# Side-chain changes in a nanobody modelled against a Coat F domain-containing protein

The target was a Coat F domain-containing protein from Bacillaceae.

Target sequence: MLDVLQKIIDAACFSINLYQSLCGKMNDEKRKRQLQLFLEHGQKQYQSFQYLHFLINGTYYEHQPRPIVHDSTNDLIDTALFNEVRKTNWSYELFTNFTGTKKQIMKQALKHSLQCAAALLEMVEEVKLEQIRSAHETHG

Starting nanobody (VHH), numbered sequentially along the chain: QVQLVESGGGLVQAEGSLRLSCLVSGDTSFALEMGWYRQAPGKQREFVARINFLDEIKYADSVRGRFTISKDNSKKTLYLQMGSLQPEDTAVYYCRLVSMRSYWGQGTQVTVSS

Co-folded model of the target and the binder:
């Protein structure tokens, strides 16, 4: 269970970095505000996961930075979506194995990750369609 | 990135007081905990006090009742109020911030004369 929590913390850090990069690249103000909300929720999730790690192990988890290797906005959104799906799976695993306050922390994490994943799925399709339309208008 | 700059150290007589400050710059959105550590010559760095993001505080046994940790979020500053200082408190005092990684300041010298 601790190793799964460590994986979630690593994924939470990566999501935060992805959302920060996406906010810097995104020109659409509605999407920017949505990404900023995901970032803020992700920050609170990270604090909750580390608090839980401290309660279980007596220490915070010292994770390694994971570099972002993608340049395009579409690739970053796809990567963020995949990462939220992984967080959802690990959060559900811990949710089913924890009780009390730990279970409630995992329940909120699960709800947040599902909400983010659903929104990112819509965003990736919208951005792809806009790029297809823009390409046709430029060549047409 | 996060940068920490300690100040307020100096020479003080036994039973005296000092207030250390740690000015924090950079992104602290993910801060889990801030704390003070100290290192006397020839010894390992040791824990002094910490305060986490839920404002839960812990002190080392050797300083409990004499030192007070606090923070001022508007000034982005961590404090250590040190009272009833003894020569054994002589050390370089370091500020630490734990977030996605640990950050350390450069340290400030505290010297307590007998």
């Amino acid at each position: 269970m601790l190793d799964v929590l460590q994986k979630i913390i690593d994924a939470a850090c990566f999501s935060i970095n992805l959302y920060q990069s996406l906010c810097g690249k995104m020109n659409d103000e509605k999407r920017k505000r949505q990404l900023q909300l995901f970032l803020e929720h992700g920050q609170k999730q990270y604090q909750s996961f580390q608090y839980l790690h401290f309660l279980i192990n007596g220490t915070y988890y010292e994770h390694q930075p994971r570099p972002i290797v993608h340049d395009s906005t579409n690739d970053l959104i796809d990567t963020a979506l995949f990462n939220e799906v992984r967080k959802t799976n690990w959060s559900y695993e811990l949710f089913t194995n924890f009780t009390g306050t730990k279970k409630q922390i995992m329940k909120q994490a699960l709800k947040h990750s599902l909400q983010c994943a659903a929104a990112l799925l819509e965003m990736v399709e919208e951005v792809k369609l806009e790029q297809i339309r823009s390409a046709h208008e430029t060549h047409g | 990135q996060v940068q920490l700059v300690e100040s307020g150290g100096g020479l003080v007589q036994a039973e005296g007081s000092l207030r250390l400050s740690c000015l924090v710059s950079g992104d602290t959105s993910f801060a889990l905990e801030m704390g003070w550590y100290r290192q006397a010559p020839g010894k390992q760095r040791e824990f002094v006090a910490r305060i986490n993001f839920l404002d839960e505080i812990k002190y080392a046994d050797s300083v409990r009742g004499r030192f007070t940790i606090s923070k001022d979020n508007s000034k982005k500053t961590l404090y250590l109020q040190m009272g009833s200082l003894q020569p054994e408190d002589t050390a370089v005092y370091y500020c630490r911030l734990v977030s996605m990684r640990s950050y350390w300041g450069q340290g400030t010298q505290v010297t307590v004369s007998s």

All structures and effects described here were computed, and none was confirmed by experiment.

## CDR1 and the neighbouring loops

With D27S+F53Q+V98W in the starting design, affinity was predicted to fall sharply. Binder D27 in CDR1 had grazed target Q20, F53 in CDR2 had rested against target Q47 and Y51, and V98 in CDR3 had lightly touched target Y60. The mutant could not be placed reliably on the target. Losing an aromatic ring or adding a bulky indole could each have been disruptive, but the effects were not separated. The starting design remained the template.

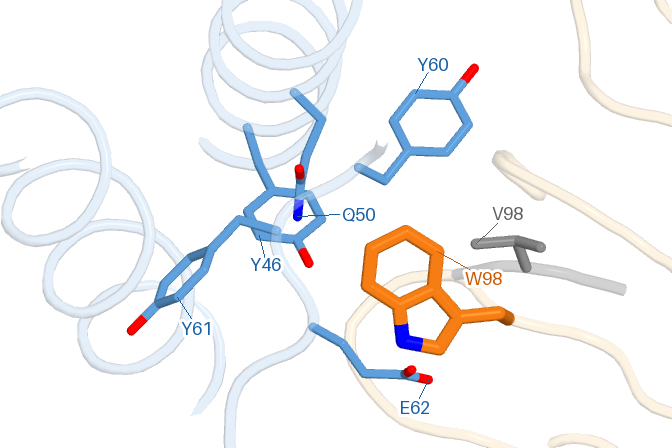
V98W is shown with target Y46, Q50, Y60, Y61 and E62; in the close-ups, old side chains are gray, new ones orange and target residues blue. Throughout, dashed lines are the polar contacts of just the one model drawn; the text goes by what most predictions agree on, which may be fewer bonds.

The L32Q mutant showed essentially unchanged predicted binding and was not retained. In CDR1, glutamine lay against target Y46, Q47, Q50 and Y60, as leucine had. Nearby, binder F30 exchanged target Q43 for C13, V98 settled against target Y60, and M100 made a backbone-to-backbone hydrogen bond with target H63, while S99 and M100 lost contacts with target Y46. This partly polar site apparently accepted an amide of roughly leucine's size.

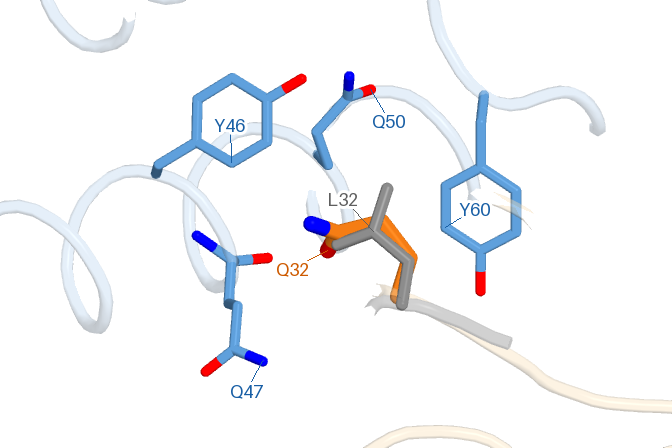
L32Q is shown with target Y46, Q47, Q50 and Y60.

Grafting S29D onto the template improved its modelled grip, and the mutant became the new template. The CDR1 serine had brushed target Q43 and Q47, whereas aspartate brushed only Q43. A carboxylate can suit a glutamine neighbour, but no new hydrogen bond was seen, and the contacts did not explain the gain.

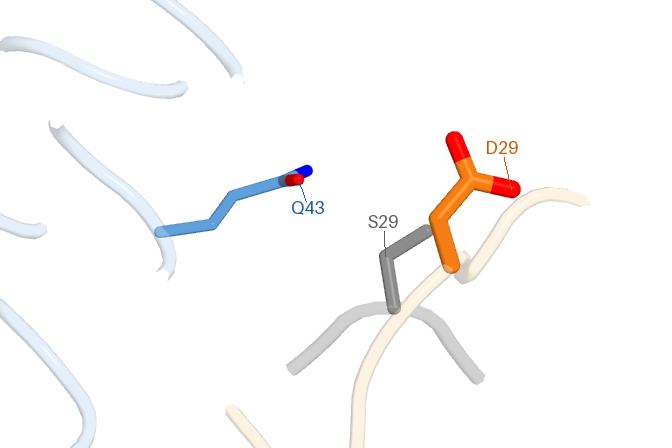
S29D is shown with target Q43.

The E33M mutant's predicted affinity decreased steeply, and the change was discarded. In the template, this CDR1 glutamate both leaned on target Y60 and hydrogen-bonded to it. With methionine, no dependable binding position emerged. A thioether is a much poorer hydrogen-bond acceptor than a carboxylate, which suggested that Y60 needed a polar partner here as well as surface contact.

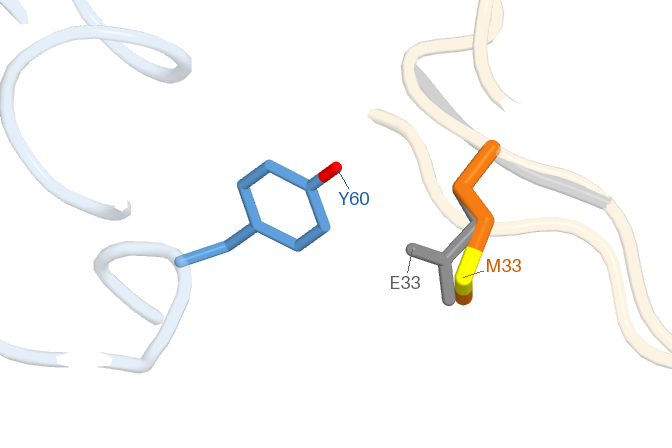
E33M is shown with target Y60, with the mutant laid onto the earlier design's pose.

When the binder carried F30T, its affinity was expected to rise, and this mutant became the template. The CDR1 phenylalanine had spread across target I16, Q43, Y46 and Q47, while threonine kept only Q43 and Y46. The smaller footprint did not itself account for the improvement. Possibly a compact side chain with a hydroxyl sat more comfortably than a large ring against this partly polar helix face.

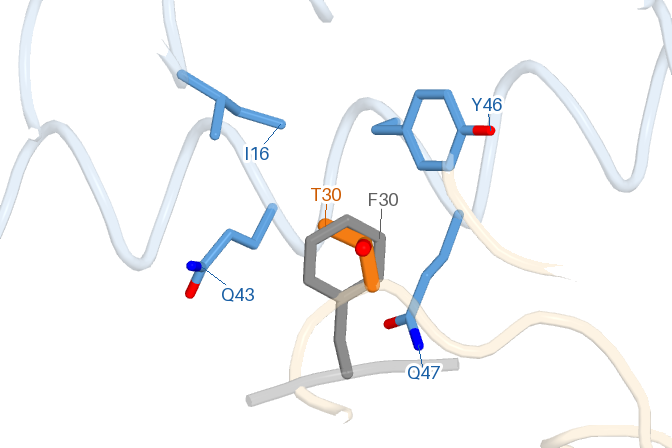
F30T is shown with target I16, Q43, Y46 and Q47.

The T30K mutant showed far poorer predicted binding, so threonine stayed. The contacts of binder T30 with target Q43 and Y46 gave way to an uncertain arrangement of the whole complex. Since phenylalanine had been accommodated here, size alone seemed an insufficient explanation, and lysine's positive charge or flexibility may have been responsible.

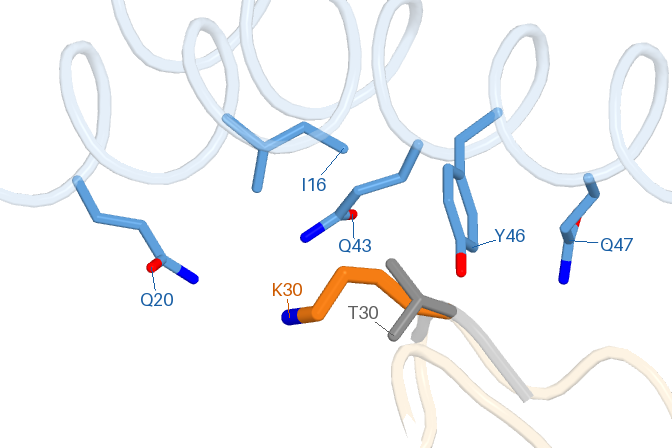
T30K is shown with target I16, Q20, Q43, Y46 and Q47.

## The loops around target Y46

Introducing L32I+E56R+M100F into the template greatly loosened its modelled grip, and none of these changes was kept. Binder L32 had nestled among target Y46, Q47, Q50 and Y60, and E56 in CDR2 had hydrogen-bonded to target Y51. In CDR3, M100 had lain against target C13, I16, Y46 and H63. The mutant had no well-defined placement. Altered branching at 32, charge reversal at 56 and a rigid ring at 100 were all plausible causes.

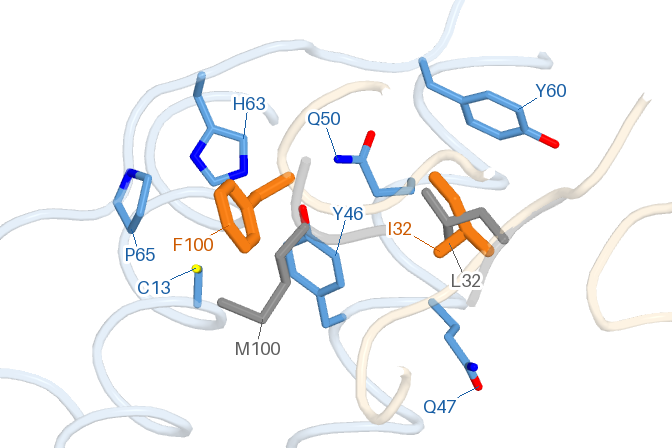
M100F and L32I are shown with target C13, Y46, Q47, Q50, Y60, H63 and P65.

The V98I+M100R+R101S mutant's computed affinity increased, and these CDR3 changes all entered the template. Isoleucine preserved valine's contact with target Y60. Arginine at 100 kept methionine's contacts with target C13, I16 and Y46, gave up H63 and added a hydrogen bond to N17. Neither residue at 101 touched the target consistently. Arginine's long stem and polar tip appeared well matched to a nonpolar patch bordered by asparagine, although no single change could be credited.

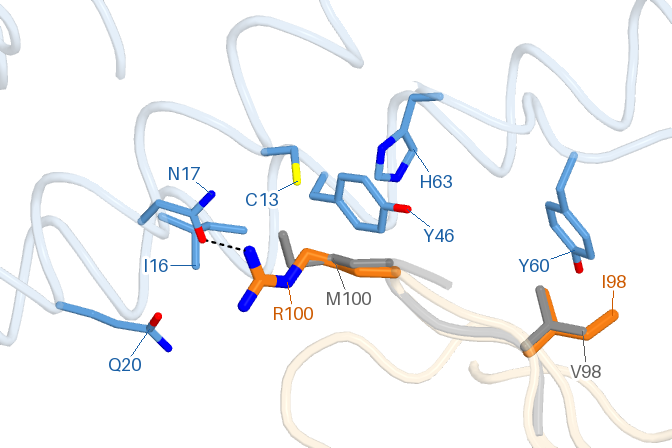
M100R and V98I are shown with target C13, I16, N17, Q20, Y46, Y60 and H63.

With L32S in the binder, affinity was predicted to drop markedly, and the template kept leucine. That residue had bridged target Y46, Q47, Q50 and Y60, whereas the serine mutant found no reliable docking position. Because glutamine had been tolerated, polarity was unlikely to be the main problem. Serine was probably too short to fill the space.

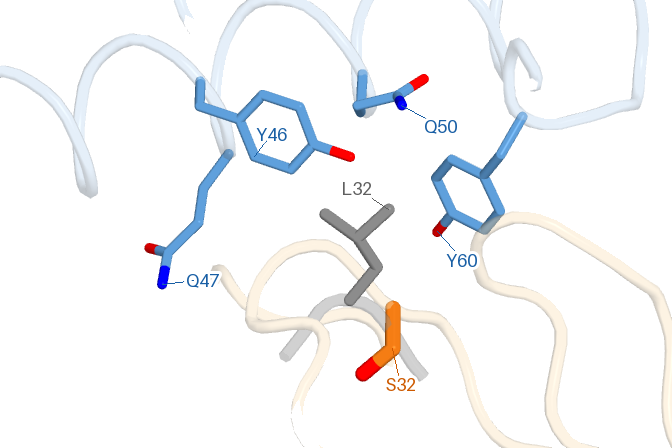
L32S is shown with target Y46, Q47, Q50 and Y60.

## CDR2 at target Y51 and the flanks of CDR3

The L54K mutant showed about the same predicted binding as the template and was not adopted. Lysine lay against target Y51 as the CDR2 leucine had, presumably using its methylene chain to cover the ring. Binder R100 also gained a hydrogen bond to the backbone of target C13, without evident benefit.

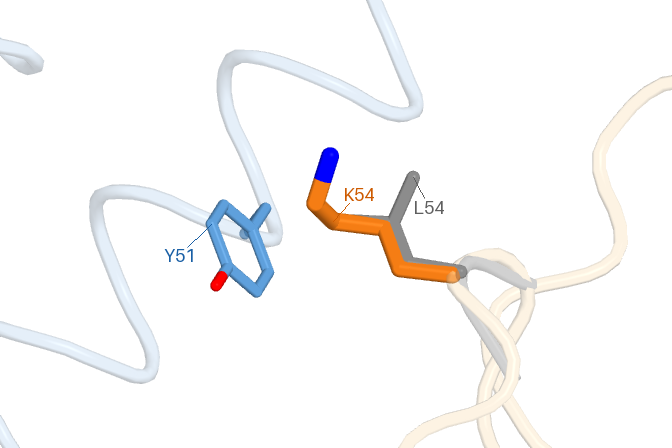
L54K is shown with target Y51.

Grafting M34L+L54K+S99G onto the template left its modelled grip much as it was, and the template stood. Position 34 in CDR1 made no lasting target contact with either side chain, and K54 again met target Y51. In CDR3, S99 had only skimmed target Y46, while glycine hydrogen-bonded to it through the backbone. The bond from binder R100 to the target C13 backbone reappeared. The serine side chain thus seemed dispensable, at least in this combination.

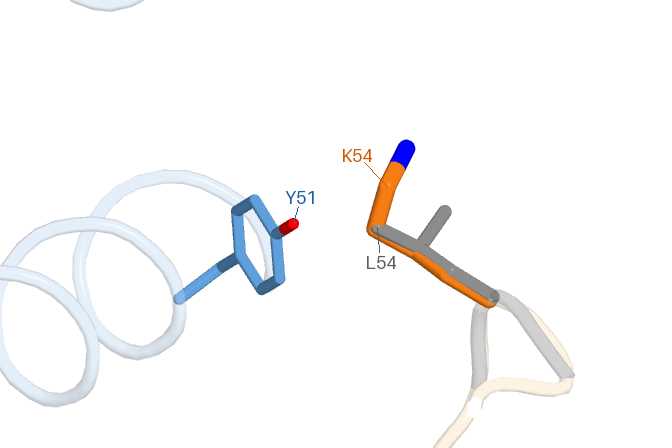
L54K is shown with target Y51.

The S102T mutant's predicted affinity was maintained, and the change was not carried forward. Neither serine nor threonine at this CDR3 position engaged the target persistently, so the added methyl group probably had little to act on. Binder R100 again bonded to the target C13 backbone.

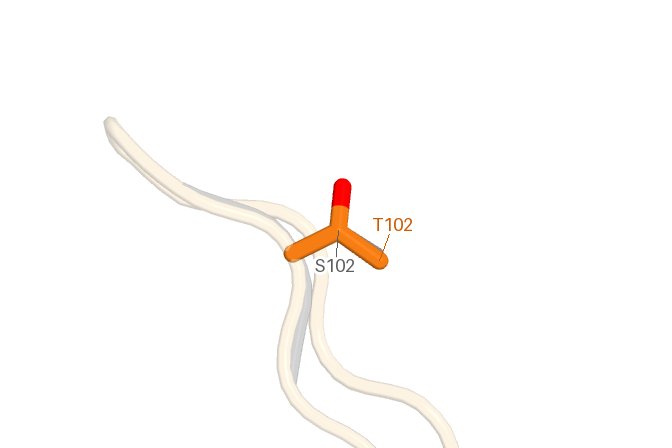
S102T is shown with no target residue close enough to be drawn.

When the binder carried L54I, affinity was expected to hold steady, and the template was left alone. Isoleucine took over leucine's contact with target Y51, suggesting that the ring accepted aliphatic partners of differing shape.

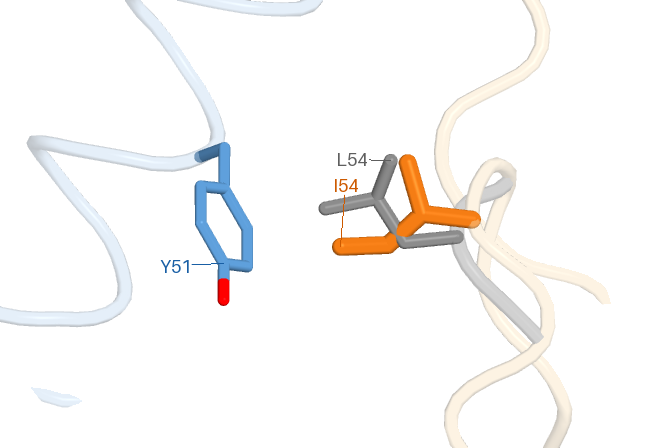
L54I is shown with target Y51.

The L54K+I57T+S99G mutant showed little difference in predicted binding and was also set aside. Binder K54 rested on target Y51, while position 57 in CDR2 had no regular target contact before or after. As earlier, G99 made a backbone hydrogen bond to target Y46, and R100 bonded to the target C13 backbone. These recurring bonds evidently did not add up to a net gain.

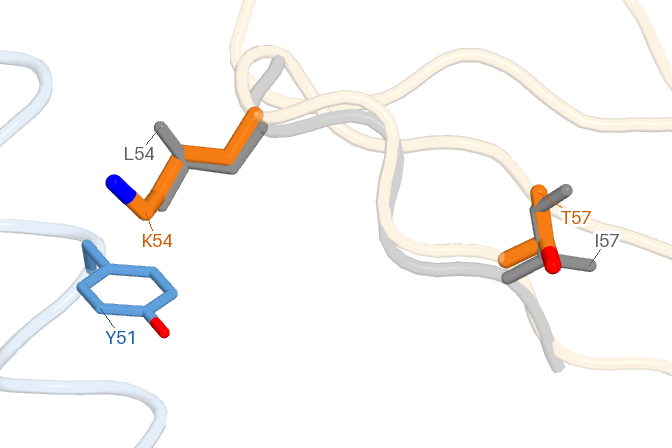
L54K and I57T are shown with target Y51.

## Side chains beside target Y60, Y51 and Y46

Placing I98L in the template loosened its modelled grip, so isoleucine was kept. Leucine still touched target Y60 from CDR3, but binder E33 lost its hydrogen bond to that tyrosine. Valine and isoleucine both branch at the β-carbon and had both been compatible with the bond. Moving the branch outward may have disturbed the fit between Y60 and the glutamate.

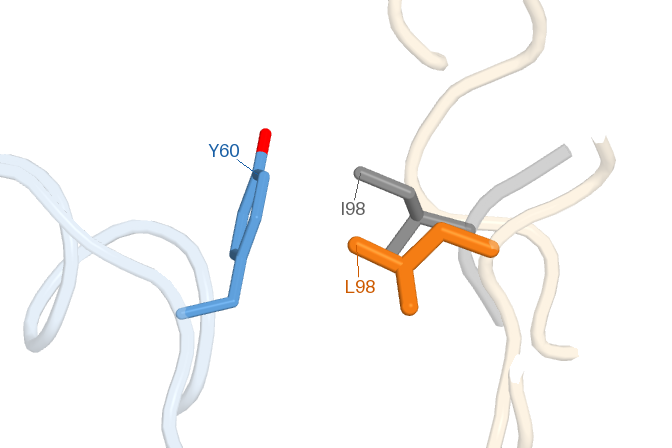
I98L is shown with target Y60.

The F53L mutant's predicted affinity decreased substantially, and the change was rejected. Phenylalanine in CDR2 had reached both target Q47 and Y51, but leucine reached only Q47. Binder E56 also lost its hydrogen bond and surface contact with Y51, and a new backbone hydrogen bond from binder D29 to target Q47 did not compensate. The aromatic ring probably helped hold CDR2 against Y51, consistent with the poor showing of the earlier mutant containing F53Q.

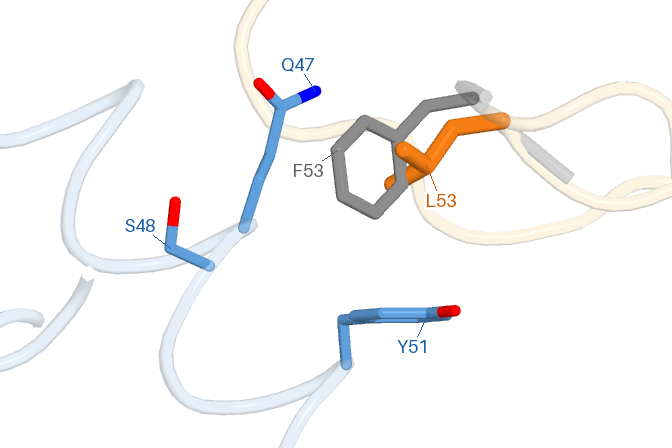
F53L is shown with target Q47, S48 and Y51.

With L54G in the binder, affinity was predicted to fall a long way, and the template was unchanged. Glycine lost leucine's contact with target Y51, and the neighbouring binder F53 lost that tyrosine too. New hydrogen bonds, from the binder D29 backbone to target Q47 and from binder R100 to the target C13 backbone, did not offset this. Given the tolerance of lysine and isoleucine, the position seemed to need a substantial side chain, and glycine may also have made the loop too mobile.

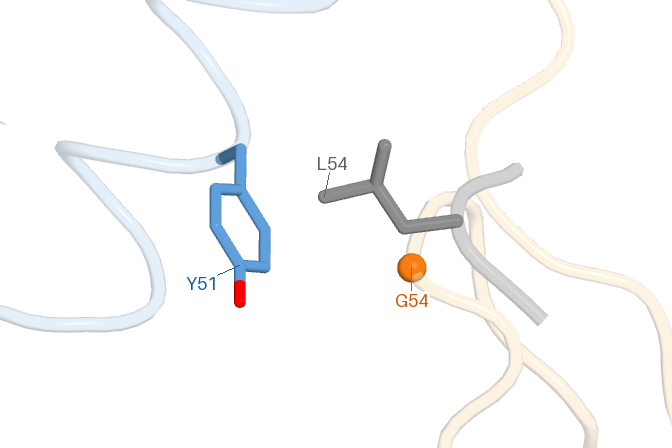
L54G is shown with target Y51.

The S99R mutant showed much poorer predicted binding and was dropped. Where the CDR3 serine had grazed target Y46, arginine formed a backbone hydrogen bond to it, but binder R100 lost its contact with the same ring. Glycine had made such a bond without penalty, so arginine's bulk, or its charge beside R100, may have unsettled the loop.

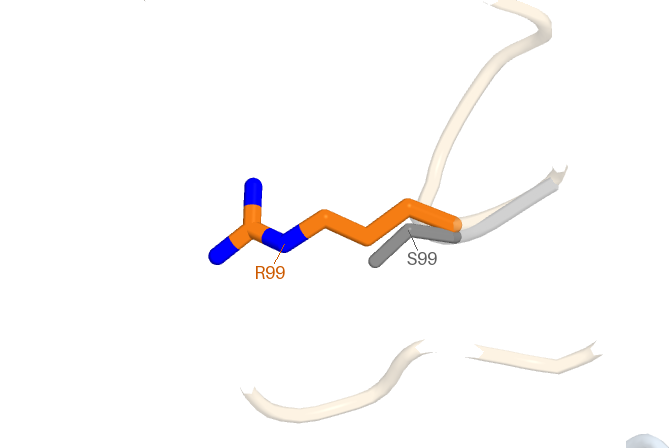
S99R is shown with no target residue close enough to be drawn.

## The assembled interface

The best design carried S29D+F30T+V98I+M100R+R101S. It was predicted to bind far better than the starting nanobody, although confidence in its modelled interface was only moderate.

Final sequence: QVQLVESGGGLVQAEGSLRLSCLVSGDTDTALEMGWYRQAPGKQREFVARINFLDEIKYADSVRGRFTISKDNSKKTLYLQMGSLQPEDTAVYYCRLISRSSYWGQGTQVTVSS

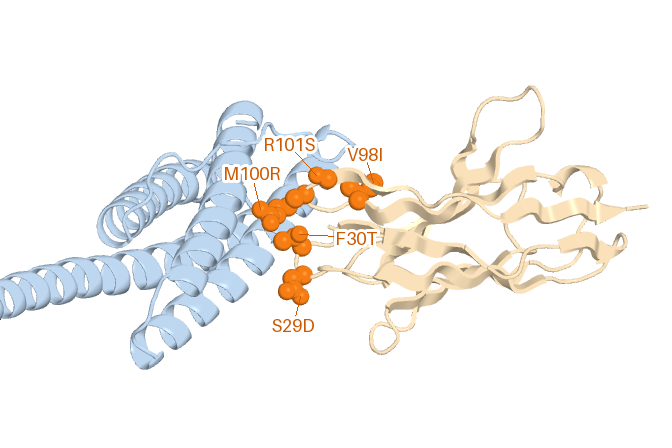
The final complex is shown with the target in pale blue, the binder in pale orange and the side chains that differ from the start as orange spheres.

The predictions favored a binder that engaged the target's helical Y46 and Y51 together with Y60 in a loop. In CDR1, they favored aspartate at 29 beside target Q43, compact threonine at 30, and a backbone hydrogen bond from A31 to target Q47. Position 32 called for leucine or similarly sized glutamine among target Y46, Q47, Q50 and Y60. Target Y60 was best served by binder E33 as a hydrogen-bond acceptor and a β-branched residue at 98.

At target Y51, the preferred arrangement was binder F53, a side chain with ample aliphatic surface at 54 (leucine, isoleucine or lysine), and hydrogen-bonding E56, which was never varied alone. In CDR3, a small residue at 99 was favored, followed by arginine spanning target C13, I16 and Y46 and bonding to N17, although that arginine was assessed only in combination. The predictions argued against lysine at 30, serine at 32, methionine at 33, loss of the ring at 53, glycine at 54, leucine at 98 and arginine at 99.